Researcher: The target is an excisionase family DNA binding domain-containing protein from Micrococcaceae, possibly just one domain of it: MTLGDVSEELNISSTQAYALVRSGELPAIQIGGRGQWRVESRILEEFIAQAYEKSAAAARDARPPEDDENAEAGDQ

The starting design is an 89-residue minibinder: SSARALYEEIARDYPGEMAEIAKHLKKLSLRERKRIKKAAEKQLLYGDDEELVRVAKGKIPEKYIEAFIYNEDIAAGAIAALELLIAAQ

Predicted structure:
Amino acid sequence: MTLGDVSEELNISSTQAYALVRSGELPAIQIGGRGQWRVESRILEEFIAQAYEKSAAAARDARPPEDDENAEAGDQ
Amino acid sequence: SSARALYEEIARDYPGEMAEIAKHLKKLSLRERKRIKKAAEKQLLYGDDEELVRVAKGKIPEKYIEAFIYNEDIAAGAIAALELLIAAQ
């Protein structure tokens, strides 16, 4: 996948996509005579899955049961 | 800003080249900067350099157009510099 594919899949700017691969946060390789960044599809899928798990864990830890949603839960 | 932080990081790694590129970018009109930024993003994102070569020819020395194409670090730094220059107008 190109940086353009990464930018589209993650819905992020060109410089944000570049920063991810340059920092090593998103594992990538540089190939060809131009040194273009490439990301393997399974690596991007893993990155996305980890981002979802982080968000889900953060939401669980931050959400008090009594204030969840527009309806009060009967368990509190 | 994220553009300033990225530019400074790349300028640390490529100080001579980024200084010269920034000098040429400072001479461009607002319209030229916006066109070159958009074209450079196509090159950085997709490796599509056709528009960049066309819009930068005669405005930036050929060796720096080639640097945009063949070094994605320099291309990203140039895009960040253009963002800063466009915002300053």
């Amino acid at each position: 996948m190109t940086l353009g594919d990464v930018s589209e899949e993650l819905n992020i700017s060109s410089t944000q996509a570049y920063a991810l691969v340059r920092s090593g946060e998103l594992p990538a390789i540089q190939i060809g005579g131009r040194g273009q960044w490439r990301v393997e599809s399974r690596i991007l899928e893993e990155f996305i899955a980890q981002a979802y798990e982080k968000s889900a864990a953060a939401a669980r830890d931050a959400r008090p049961p009594e204030d969840d949603e527009n309806a009060e839960a009967g368990d509190q | 800003s994220s553009a300033r932080a990225l530019y400074e990081e790349i300028a640390r790694d490529y100080p001579g080249e980024m200084a010269e590129i920034a000098k040429h970018l400072k001479k461009l009109s607002l319209r030229e900067r916006k066109r070159i930024k958009k074209a450079a993003e196509k090159q950085l994102l997709y490796g599509d350099d056709e528009e960049l070569v066309r819009v930068a020819k005669g405005k930036i020395p050929e060796k720096y157009i080639e640097a945009f194409i063949y070094n994605e670090d320099i291309a990203a730094g140039a895009i960040a510099a253009l963002e800063l220059l466009i915002a300053a107008q």

How does it sit?

Modeller: All structures and binding effects here are predictions from modelled interfaces, not measurements. Binder helices 1 and 6 lie against the target helix carrying T15, Y18 and R22. Binder helix 3 meets target L3, G4 and S14, while binder D49, I69 and Y70 gather around the target's loop residue R34.

Researcher: Binder L45 rests against target L3, G4 and S14, and D49 forms a salt bridge with target R34. Would you tag L45F/D49Y better, worse or a tie?

Modeller: Predicted worse, with no reliable pose. Losing the charge pair or enlarging residue 45 could be responsible.

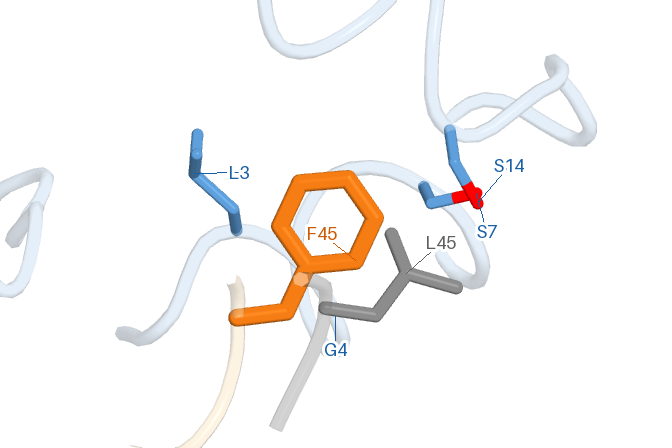
L45F beside target L3, G4, S7 and S14, with the old side chain gray, the new one orange and target residues blue. Throughout, dashed lines are the polar contacts of just the one model drawn; the text counts only contacts that most of the models share.

Researcher: Binder Y46 touches target G4 and hydrogen-bonds to E8; binder loop residue N71 has no stable contact. Does Y46R/N71Y bind less or more avidly?

Modeller: About equally, by prediction, so the start stays. R46 only grazes target E8 and Q36, suggesting the tyrosine's hydrogen bond is dispensable.

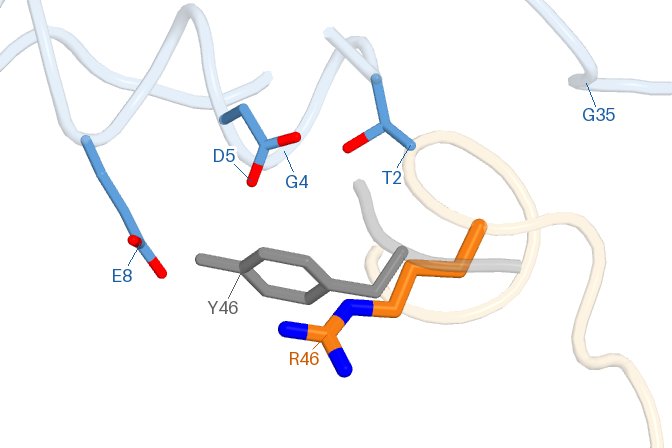
Y46R with target T2, G4, D5, E8 and G35.

Researcher: E9P/L45M replaces a salt bridge partner of target R22 and the leucine against target L3. Does it favour binding or disfavour it?

Modeller: Disfavours it, in the model, leaving the placement uncertain. Proline removes the charge and may distort helix 1.

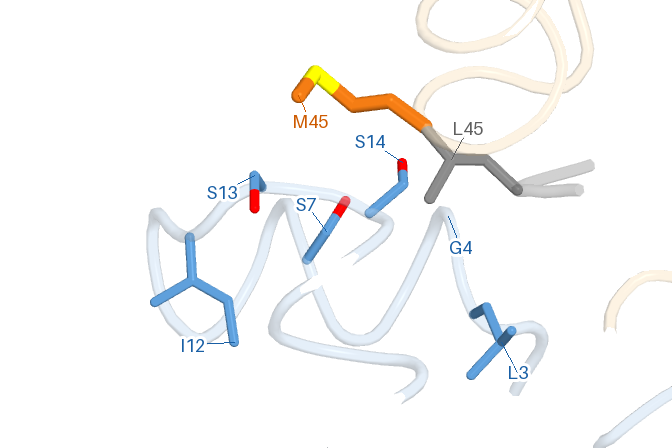
L45M among target L3, G4, I12 and S14.

Researcher: Y46T/E83D changes the tyrosine on target G4 and a helix 6 glutamate brushing target T15. Better, worse or a tie?

Modeller: Predicted worse. Threonine may cover too little surface, but there is no dependable pose to check.

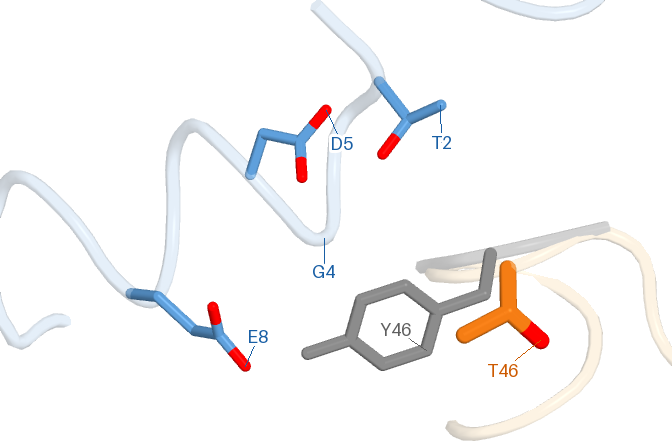
Y46T near target T2, G4, D5 and E8.

Researcher: Binder L45 also shares a backbone hydrogen bond with target G4, and I69 leans on target R34. How avidly does L45R/I69Q bind?

Modeller: Its modelled binding roughly equals that of the running best, which stays. The binder shifts: R45 touches target S14 and hydrogen-bonds to the I12 backbone, while Q69 loses contact. New hydrogen bonds to target G35 and Q30 may offset losses at S14, T15 and Y18.

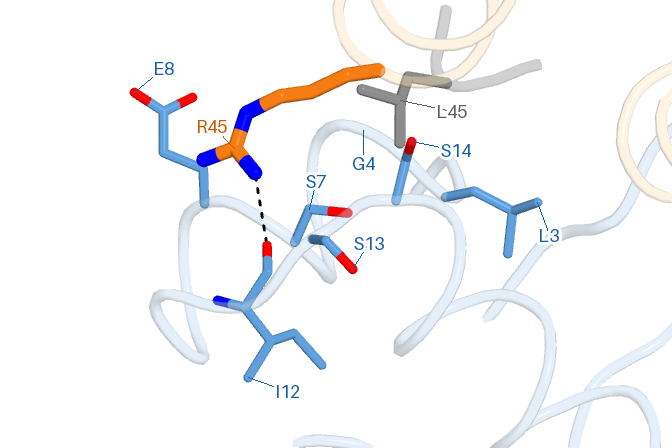
L45R with target L3, G4, I12 and S14.

Researcher: Binder E9 pairs with target R22, L44 covers target L3 and Y18, and E83 skims target T15. Does E9R/L44T/E83P favour binding?

Modeller: It is predicted to disfavour it, and no clear pose emerges. Arginine could repel R22, threonine offers less nonpolar surface, and proline may break helix 6.

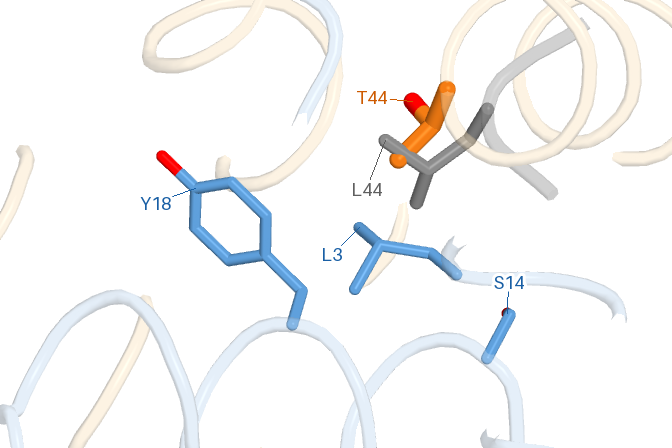
L44T beside target L3, S14 and Y18.

Researcher: Binder D13 also pairs with target R22, E41 hydrogen-bonds to target S14, and E72 lies against target W37. Which tag fits D13P/E41L/E72K?

Modeller: Worse, as computed, without a trustworthy pose. Three acidic side chains disappear together, so their effects cannot be separated.

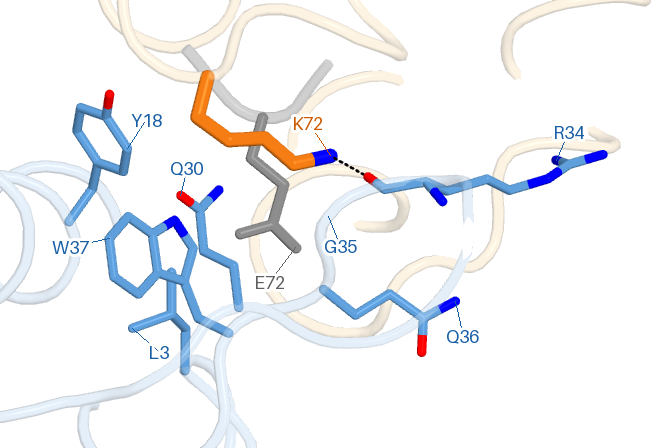
E72K with target Y18, Q30, R34 and W37.

Researcher: E72K/I79M changes that glutamate on target W37 and the helix 6 isoleucine on target T15. Less avid or more?

Modeller: Less avid, by prediction, with the pose again unresolved. Both K72 designs fall behind, hinting that positive charge is unwelcome there, though neither isolates it.

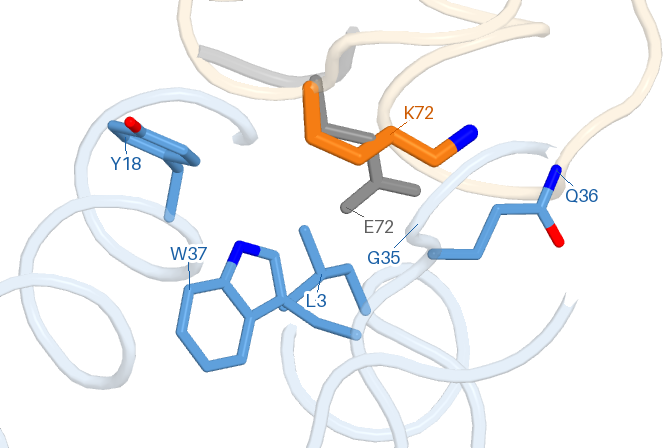
E72K laid onto the earlier design's pose, near target Y18, G35, Q36 and W37.

Researcher: Binder L6 sits against target T15 and Y18, and E41 against target S14. Does L6F/E41Y favour or disfavour binding?

Modeller: The prediction is that it disfavours it. Two added rings might crowd this target helix, but the placement is too uncertain to tell.

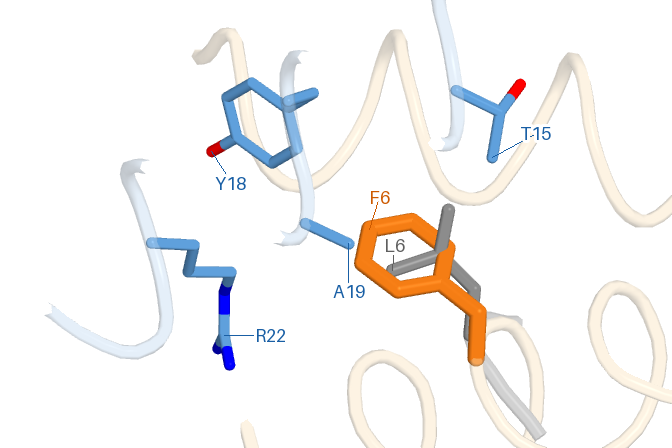
L6F facing target T15, Y18, A19 and R22.

Researcher: L6Y/Q43K replaces the same leucine on target T15 and Y18, plus a helix 3 glutamine with no lasting contact. Your tag?

Modeller: Predicted far better, making it the running best. K43 hydrogen-bonds to the backbone of target R34, Y6 touches only target T15, and binder D73 adds a backbone hydrogen bond with target Y18. Binder Y46's bond to E8 and I69's contact with R34 disappear. Lysine plausibly secures the target loop, though the two replacements share the credit.

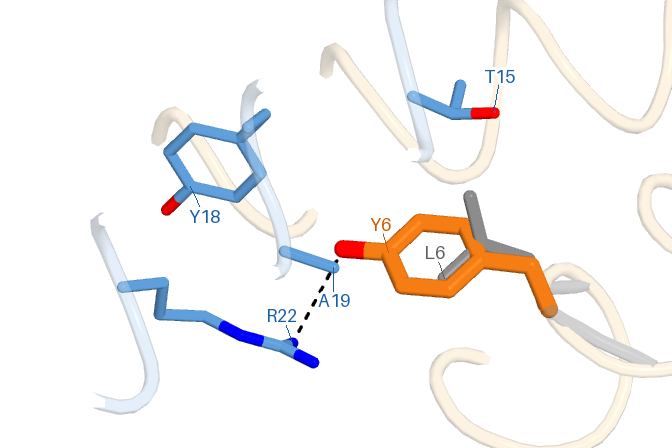
L6Y, with the old binder laid onto the new pose, beside target T15, Y18, A19 and R22.

Researcher: In that design, binder Y6 touches target T15, G16 has no regular partner, and E72 contacts target Y18 and W37, hydrogen-bonding to Q30 and W37. Does Y6L/G16K/E72S bind less or more avidly?

Modeller: More avidly in the model, so all three carry forward. L6 reaches target T15, Y18 and A19, K16 makes no consistent contact, and S72 keeps the glutamate's partners. Leucine may fit more snugly, and serine may supply those bonds with less flexibility to lose.

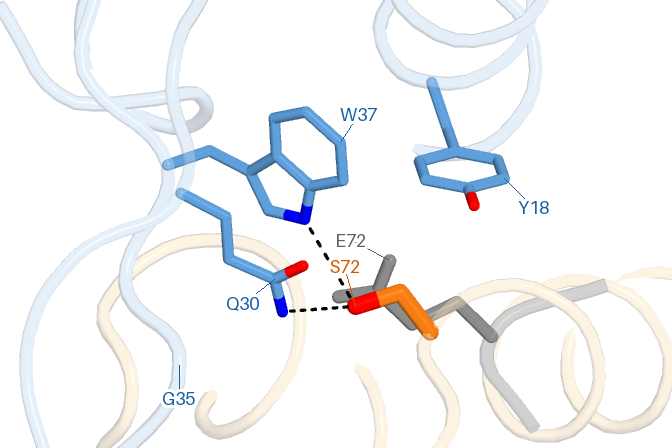
E72S among target Y18, Q30, G35 and W37.

Researcher: Binder E9 still pairs with target R22, while E83 grazes target S14 and T15. Does E9Y/E83Q favour binding?

Modeller: It strongly disfavours predicted binding. Y9 hardly reaches R22, Q83 loses contact, and binder S72 stops packing against target Y18 and W37. Binder I10 and L44 gain contacts, but these apparently cannot make up for the losses, probably chiefly the salt bridge.

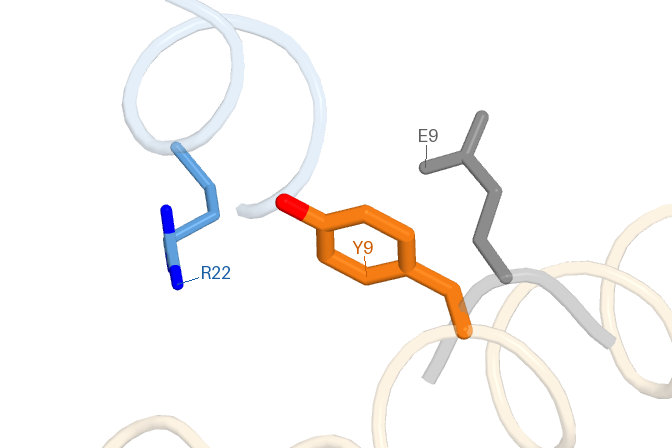
E9Y beside target R22.

Researcher: Binder A3 in helix 1 skims target T15, and E83 skims target S14 and T15. Is A3S/E83D better, worse or a tie?

Modeller: Predicted better, and it becomes the running best. S3 and D83 each merely brush T15, so the contacts do not explain the gain.

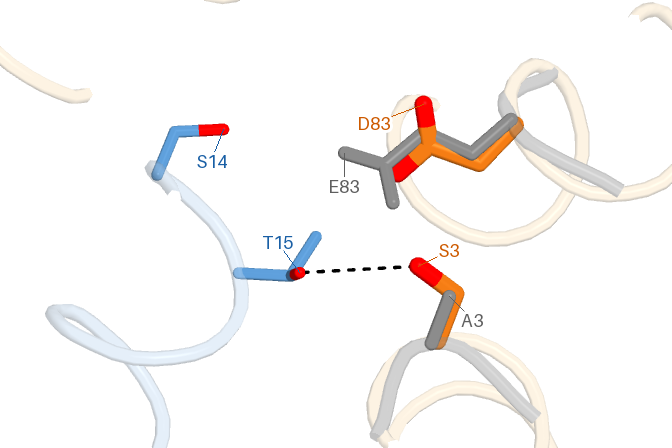
E83D and A3S near target S14 and T15.

Researcher: Binder S3 now brushes target T15, and L45 has packing and backbone hydrogen bonds with target L3 and G4. How avidly does S3D/L45F bind?

Modeller: Far less avidly, by prediction. D3 hydrogen-bonds to T15 and F45 additionally touches target S7, but the backbone bonds vanish, as does binder S72's packing against target W37. The rigid ring may hold the backbones apart, whereas the flexible arginine found another partner.

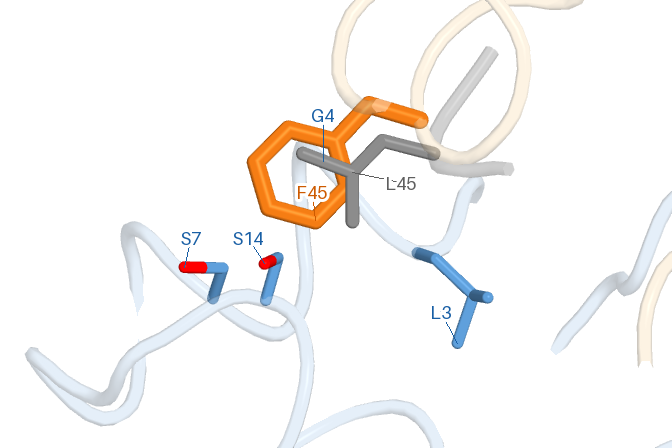
L45F against target L3, G4, S7 and S14.

Researcher: Binder E41 hydrogen-bonds to target S14, L44 rests on target Y18, and I79 on target T15. Does E41Q/L44V/I79T favour or disfavour binding?

Modeller: Disfavours it, as modelled. V44 still reaches Y18, but Q41 and T79 make only glancing contacts. Binder S72 trades target W37 for a hydrogen bond to Y18, and D83 gains one to T15. Looser packing probably outweighs those additions.

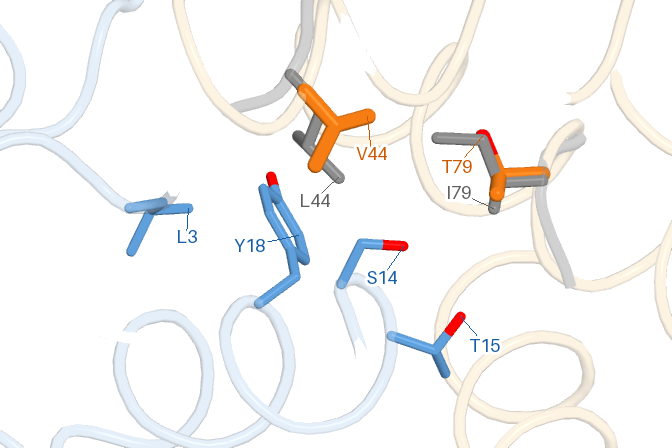
L44V and I79T with target L3, S14, T15 and Y18.

Researcher: Binder I69 is back against target R34, and S72 contacts target Y18, Q30 and W37. How would you tag I69V/S72N?

Modeller: Predicted far worse. V69 scarcely meets R34. N72 keeps target Y18 and hydrogen-bonds to the G35 backbone, but loses Q30 and W37. Binder K43's bond to target R34 and Y46's contact with target T2 also go. Asparagine's geometry may suit this site poorly, while the shorter valine may loosen the loop contacts.

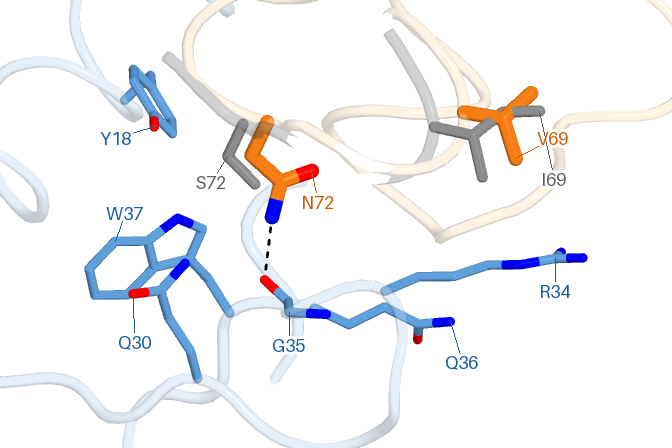
S72N and I69V among target Y18, Q30, R34, G35 and W37.

Researcher: Which design is best overall?

Modeller: The one carrying A3S/G16K/Q43K/E72S/E83D, which has a confidently modelled interface and is predicted to be far better than the start: SSSRALYEEIARDYPKEMAEIAKHLKKLSLRERKRIKKAAEKKLLYGDDEELVRVAKGKIPEKYIEAFIYNSDIAAGAIAALDLLIAAQ

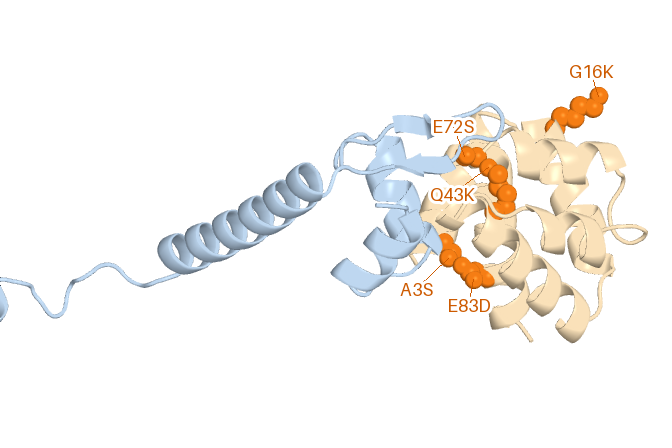
The whole final complex, with the target pale blue, the binder pale orange and side chains differing from the start as orange spheres.

Researcher: What does this target want from a binder?

Modeller: The predictions favour acidic binder residues at 9, 13 and 73 around target R22, with nonpolar L6, L44, A76 and I79 covering target T15 and Y18. They favour leucine at binder 45, its backbone bonded to target L3 and G4, and glutamate at 41 for target S14. Serine at binder 72 suits target Q30 and W37. Around target R34, they favour binder K43 for the backbone, D49 for the charge, and I69 and Y70 for packing.

They argue against prolines in the binder's helices, removing the acids facing R22, phenylalanine at 45, lysine or asparagine at 72, and trimming the nonpolar contacts. Every design combines replacements, so each preference at a single position remains an inference.